Designing a minibinder against an Immunity protein 30 domain-containing protein

A histidine sits on a helix of our target, an Immunity protein 30 domain-containing protein from Eubacteriales, offering a ring that can both form hydrogen bonds and lie against nonpolar groups. Facing it is a minibinder of 94 residues.

Target sequence: MKDEIFKDLYDNRMLSNNSEIEKYEHNLNELSTNFSEEDIIRLCLTFEDKTQNSEVMFGAIHLLESLSSELAYKNTIIGVVNMYITAPEWANIIIYRLLNDEFSVQMIKCIYNRIGKNNSVRFKQILETIKKEDYDKFGKSIDVILD

Starting binder: MDALRNLLVERVRRADPDDPDLFIVIIYYVQEEGGRRRERIATVLYNQRTDEVISVEPFSPNSASLEELLELFGNSLDKLRRFLRSYVEFQGGR

Here is the predicted structure of the unmutated complex.
């Protein structure tokens, strides 16, 4: 059942020892056999900034990126907004990867105002912060989205 | 700070359609050092059954060596293996 999968991902997200790493990896593999857009927001909650073994969480990144529908992008932005409270460094990494992809930039431009007013406002604030901090890397892409 | 934030995109495909264990993983990333920004490509031959990095092949003048790629992973082959094995499970058919 997916509820147990997400619980185990969350409970083991510190990746502090081999047992936690193996459980996290196992549950990502199980999720991957039936992963859909509706799972994106819950998967975003399983990231952890404080782990010393962040390479393992790229499995979750790759799973998020396996879906490219309009709904996948909407749920990814919603998930990132929620993550900004608990795992802001991972939220930024997800956003950087989206901003590095021209298809993603165009999709986000089309949809970021259609994810609920609170989410749209918070996502815009996040983009403005990134633009101020790293204009040379991301400014043009952010300007495309927010224009 | 975690250097993995400089990963741009990864691509995976089977190295041989008849071999379910052997994958090519292409890793695009940014190397920042001394105020310079350099885009790098690592082309990795990986066996998922044995969990082995077989080679990191030169693809182009900006190709990374295994030693250079490992710098992203704290110079830990175990961390690179963890990164690779999660990803190939999603892309490879069995």
């Amino acid at each position: 059942m997916k509820d147990e999968i997400f619980k185990d991902l969350y409970d083991n997200r510190m990746l502090s020892n081999n047992s936690e790493i193996e459980k996290y990896e196992h549950n990502l593999n199980e999720l991957s056999t039936n992963f859909s857009e509706e799972d994106i927001i819950r998967l975003c909650l399983t990231f952890e900034d404080k782990t010393q073994n962040s390479e393992v969480m790229f499995g979750a990144i790759h799973l998020l990126e396996s879906l490219s529908s309009e709904l996948a992008y909407k749920n990814t932005i919603i998930g990132v907004v929620n993550m900004y409270i608990t795992a802001p460094e991972w939220a930024n990494i997800i956003i950087y990867r989206l901003l590095n992809d021209e298809f993603s930039v165009q999709m986000i431009k089309c949809i970021y105002n259609r994810i609920g007013k609170n989410n749209s406002v918070r996502f815009k604030q996040i983009l403005e912060t990134i633009k101020k901090e790293d204009y040379d890397k991301f400014g043009k892409s952010i300007d495309v989205i927010l224009d | 700070m975690d250097a993995l934030r400089n990963l741009l995109v990864e691509r995976v495909r089977r190295a041989d359609p008849d071999d379910p264990d052997l994958f090519i993983v292409i890793i695009y990333y940014v190397q920042e050092e001394g105020g310079r920004r350099r885009e790098r490509i690592a082309t990795v031959l990986y066996n998922q059954r044995t969990d082995e990095v077989i080679s990191v092949e030169p693809f182009s003048p900006n190709s990374a060596s295994l030693e250079e790629l490992l710098e992203l992973f704290g110079n830990s082959l175990d961390k690179l293996r963890r990164f690779l094995r999660s990803y190939v499970e999603f892309q490879g058919g069995r």

That histidine is target H62, with F58 one helical turn away. All structures and outcomes here are computed, not measured, with effects on binding read from how the modelled complexes score. Each round changes the parent, the best binder so far, and is compared with it.

Problem: What does L7I do in the loop before the binder's first strand?

Solution: Predicted affinity holds about level, and the parent stays. I7 keeps the backbone hydrogen bond to target R97 but gives up leucine's contact with target F58, which therefore seems dispensable.

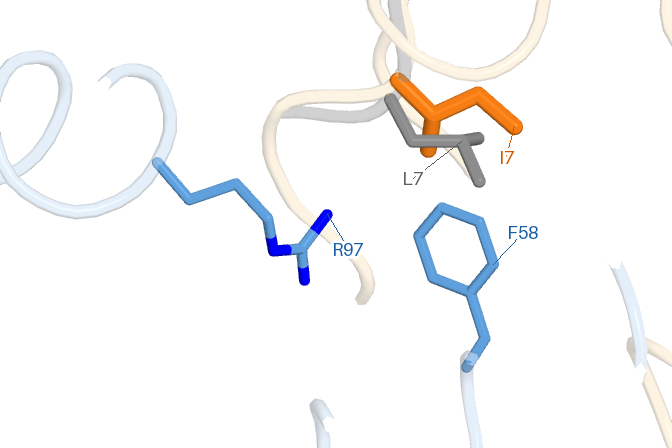
L7I beside target F58 and R97, with the old side chain gray, the new one orange and the target's residues blue. In every panel, a dashed line is a polar contact in that particular model; the discussion ignores those that don't recur across predictions.

Problem: How does F83M+Y87R fare in the binder's third helix?

Solution: It is far inferior by the score and is dropped. In the parent, F83 rests against target F58 and H62, and Y87 against H62. With flexible methionine and charged arginine replacing those rings, no reliable pose emerges. Lost aromatic packing is a plausible cause, but neither change can be blamed alone.

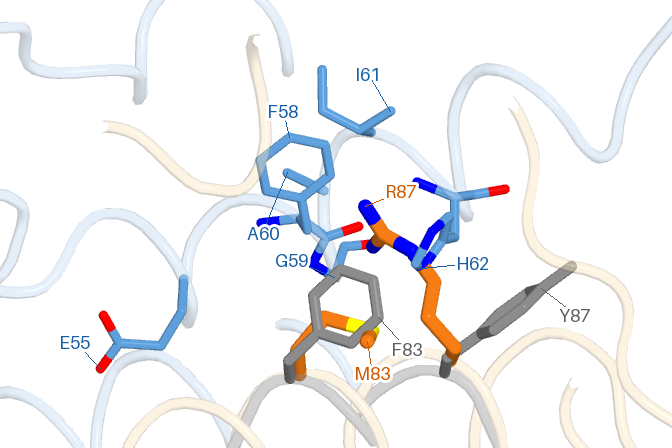
F83M+Y87R laid onto the parent's pose, near target E55, F58, G59 and H62.

Problem: What if L7E puts a negative charge in the binder's loop?

Solution: The modelled interaction gets much weaker, so the parent stands. Position 7 leaves target F58 and R97 to form a salt bridge with target K137, close to the like charge of D134. Binder L8 takes over the abandoned contacts, while binder K79 loses its salt bridge to target E55 and binder R82 its hydrogen bond to target N53. The segment appears to slip by one residue, disturbing more than the new ion pair repays.

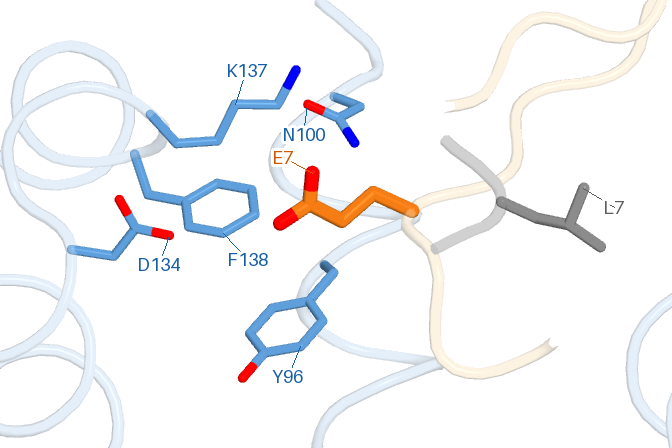
L7E with the old binder laid onto the new pose, near target N100, D134 and K137.

Problem: What happens with L7I+E10T, which also alters the first strand?

Solution: Predicted affinity rises, and this becomes the parent. Binder E10 had a salt bridge to target R97 and a hydrogen bond to H62, but lay near the target's acidic E65. Neutral T10 hydrogen-bonds to R97, probably keeping a polar link without the repulsion. Elsewhere, binder Y87 gains contact with target F58 and a backbone hydrogen bond to H62. Since L7I alone made little difference, the gain points to E10T.

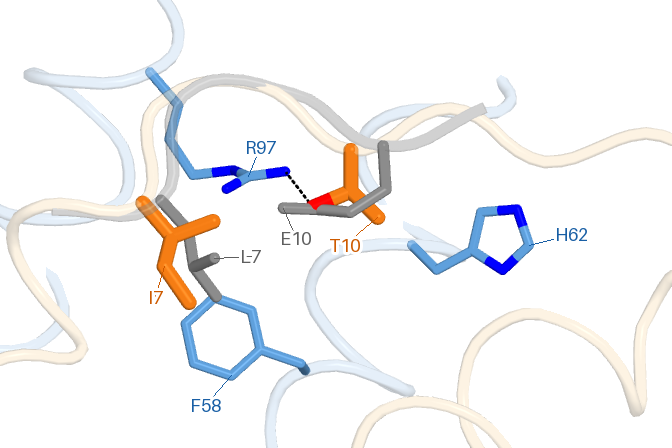
L7I+E10T with target F58, H62 and R97.

Problem: Valine is shaped much like threonine, so what follows from T10V?

Solution: The variant is expected to be a much weaker binder and is set aside. A methyl replaces the hydroxyl that bonded to target R97, and the binder can no longer be placed with confidence. This suggests that position 10 needs hydrogen bonding as well as a compact shape.

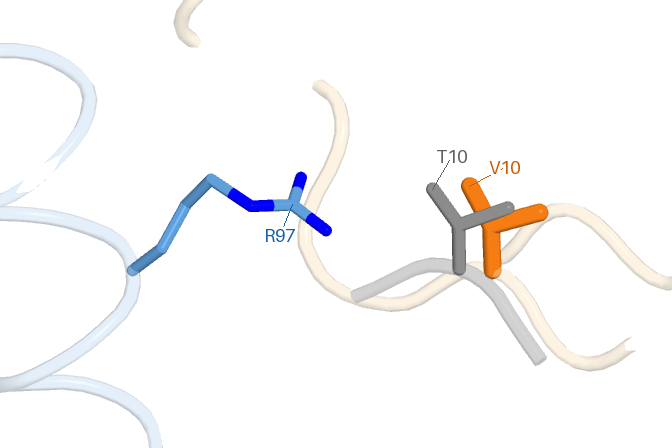
T10V with target R97.

Problem: What comes of Y87A, which removes a ring from the third helix?

Solution: The modelled interaction gets stronger, and the change is kept. Tyrosine lay against target F58 and H62 and hydrogen-bonded to R97. Alanine retains only the H62 contact and the backbone hydrogen bond to it, but binder T10 now touches and hydrogen-bonds to H62 too. The smaller residue may let the binder settle around the histidine, outweighing hydrogen bonds lost from binder N6 and K79.

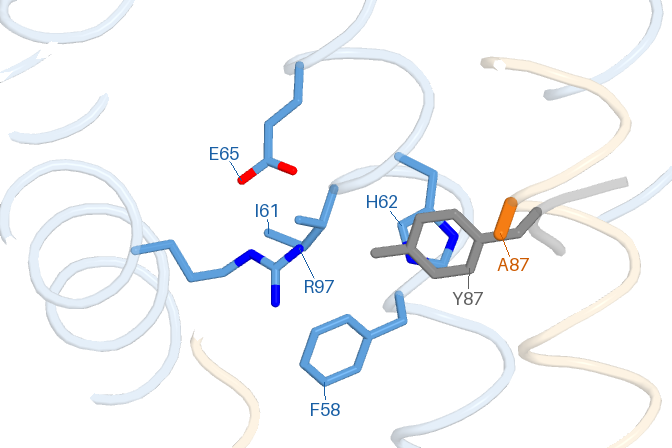
Y87A with target F58, I61, H62, E65 and R97.

Problem: How does the design respond to L77E, earlier in that helix?

Solution: The score is essentially unmoved, and the parent remains. Neither leucine nor glutamate makes lasting contact with the target, which probably explains why such different side chains fare alike.

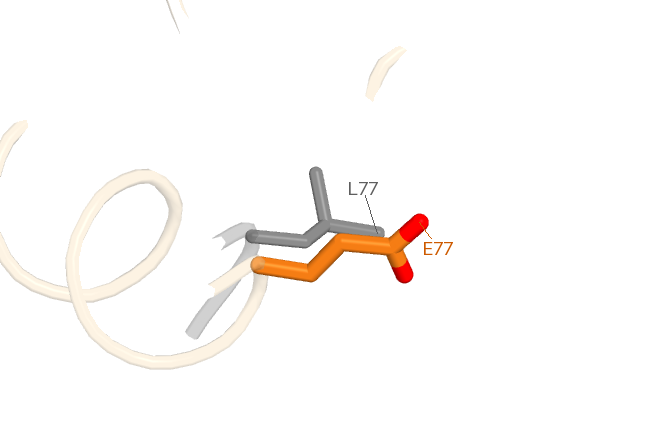
L77E, with no target residue near enough to draw.

Problem: What should we expect from P58E+E89L+Q91L, one change in a binder loop and two late in the third helix?

Solution: The combination is superior by the score and is carried forward. Binder E89 only grazed target N29, whereas L89 sits against it. Binder Q91 hydrogen-bonded to the backbone of target H62, whereas L91 leans on H62 and E65. Position 58 stays off the interface. Added packing is a likely explanation, since even polar residues offer surface for leucine to cover, but no change was tested separately.

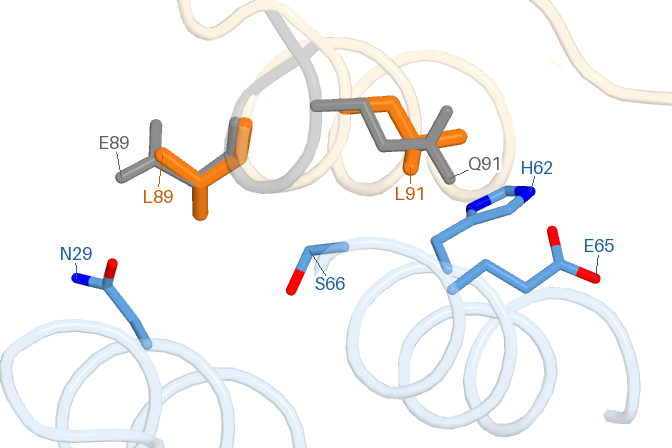
E89L+Q91L with target N29, H62, E65 and S66.

Problem: Where does I7R+S86Y+F90L, spanning the loop and third helix, take us?

Solution: Predicted affinity falls steeply, and nothing is kept. In the parent, I7's backbone bonds to target R97, S86 hydrogen-bonds to target H62, and F90 nestles among target L28, N29, S32, G59, H62 and L63. The variant has no trustworthy pose, so a new charge, crowding by tyrosine and a missing ring all remain possible causes.

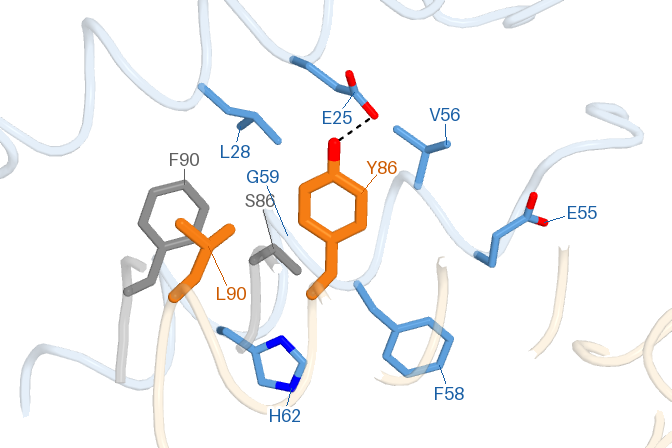
S86Y+F90L with target E25, L28, F58, G59 and H62.

Problem: And what of I7H+F83T+R85Q, in the same two regions?

Solution: A far weaker binder is predicted, leaving the parent in place. The changes remove F83's ring from target F58 and H62, take away the charge that paired R85 with target E25, and alter the loop beside target R97. With the binder's placement uncertain, contacts cannot tell us which matters most.

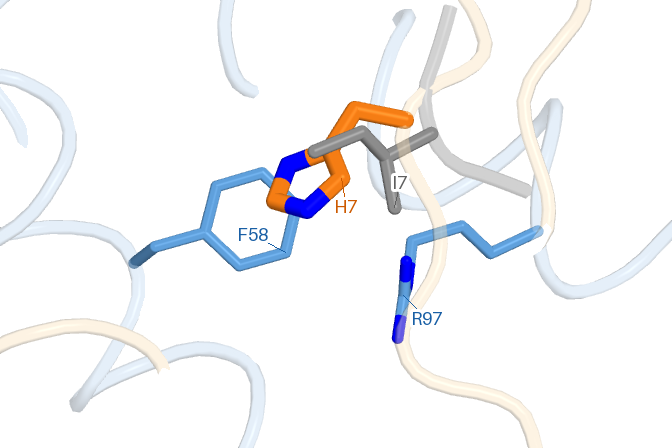
I7H laid onto the parent's pose, with target F58 and R97.

Problem: What is the effect of V9G+I26T, in the first and second strands?

Solution: The modelled interaction is about as strong as before, and the parent is retained. V9 only brushed target R97 and N100, G9 still brushes R97, and position 26 has no consistent target partner. Contacts shift a little elsewhere, but neither side chain seems important to the interface.

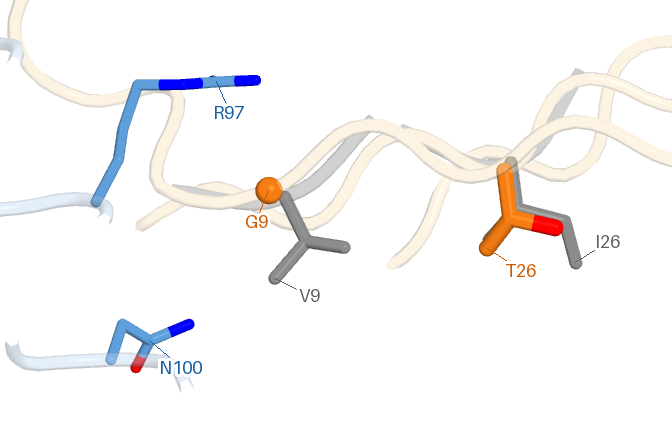
V9G+I26T with target R97 and N100.

Problem: How does T10D+R85H+S86N play out across the first strand and third helix?

Solution: By the score it is greatly inferior, and it is discarded. D10 keeps its contacts with target H62 and forms a salt bridge to R97. However, H85 loses arginine's salt bridge to target E25, N86 only skims the surface where serine bonded to H62, and binder R82 lets go of target E55. These losses may outweigh the new ion pair, although the acid at position 10 could itself be costly.

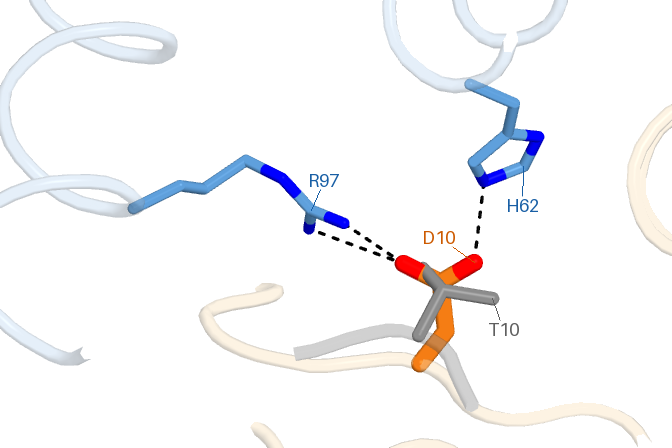
T10D with target H62 and R97.

Problem: What does F90V do near the end of the third helix?

Solution: Predicted affinity falls, so phenylalanine stays. Valine still reaches target L28, G59, H62 and L63, but not N29 or S32, and probably underfills this pocket between helices. Amid other rearrangements, binder T10 loses its hydrogen bond to target R97, and binder R37 its salt bridge to target D134.

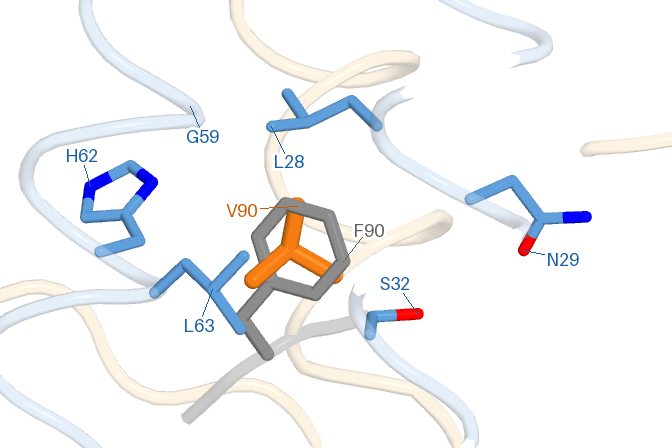
F90V with target L28, N29, S32, G59, H62 and L63.

Problem: How do leucines compare with that helix's phenylalanines in F83L+F90L?

Solution: The modelled interaction weakens, and the pair is not adopted. L83 preserves contact with target F58 and H62, while L90 keeps target G59, H62 and L63 but loses L28, N29 and S32. Together with F90V, this suggests that the pocket prefers a large ring, though a cost from F83L cannot be excluded.

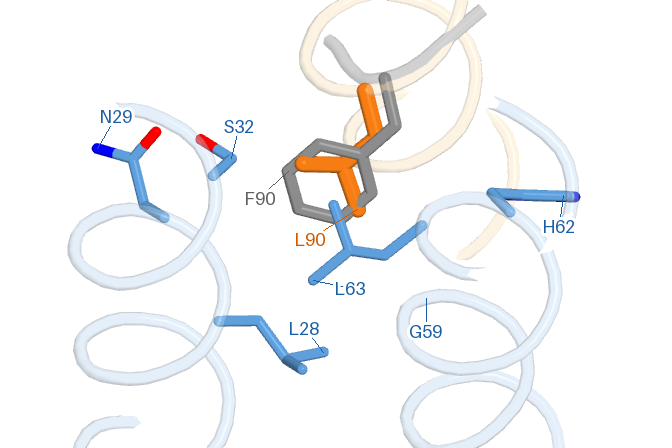
F90L with target L28, N29, S32, G59, H62 and L63.

Problem: What results from L8E+R82Q, in the first strand and third helix?

Solution: Expected binding is much weaker, and the parent is unchanged. L8 lay against target Y96 and N100, while R82 touched target V56, hydrogen-bonded to N53 and formed a salt bridge with E55. No dependable pose is found for the variant. Both changes make the binder more negative, which may suit this acid-rich site poorly, but their effects cannot be separated.

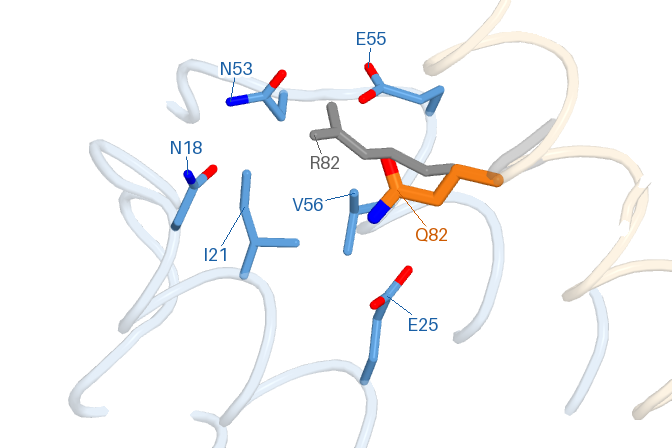
R82Q laid onto the parent's pose, near target N53, E55 and V56.

The best design overall comes from round eight and carries L7I+E10T+P58E+Y87A+E89L+Q91L. It is far superior to the start by the score, and its interface is predicted with confidence.

Final binder: MDALRNILVTRVRRADPDDPDLFIVIIYYVQEEGGRRRERIATVLYNQRTDEVISVEEFSPNSASLEELLELFGNSLDKLRRFLRSAVLFLGGR

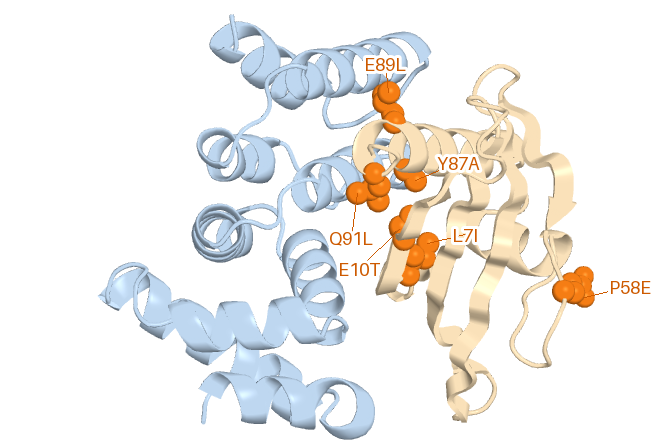
The whole final complex, with the target pale blue, the binder pale orange and side chains that differ from the start as orange spheres.

So what does this target want? The predictions favor a binder that surrounds target H62, with a small, neutral hydrogen-bonding residue at binder position 10, a small side chain at 87, and a large aromatic ring at 90 reaching toward target L28, N29 and S32. Leucines at binder positions 89 and 91 extend the packing, though their support comes from a combined change.

The favored design also keeps hydrophobic F83 against target F58, L8 against target Y96 and N100, small polar S86 at target H62, and positive R82 and R85 opposite target E55 and E25. These binder positions were changed only in groups, so their individual worth is less certain. The predictions argue for leucine or isoleucine over glutamate at position 7, and against an acid or valine at 10 or a smaller side chain at 90. They also warn against gaining a salt bridge at the expense of the surrounding contacts.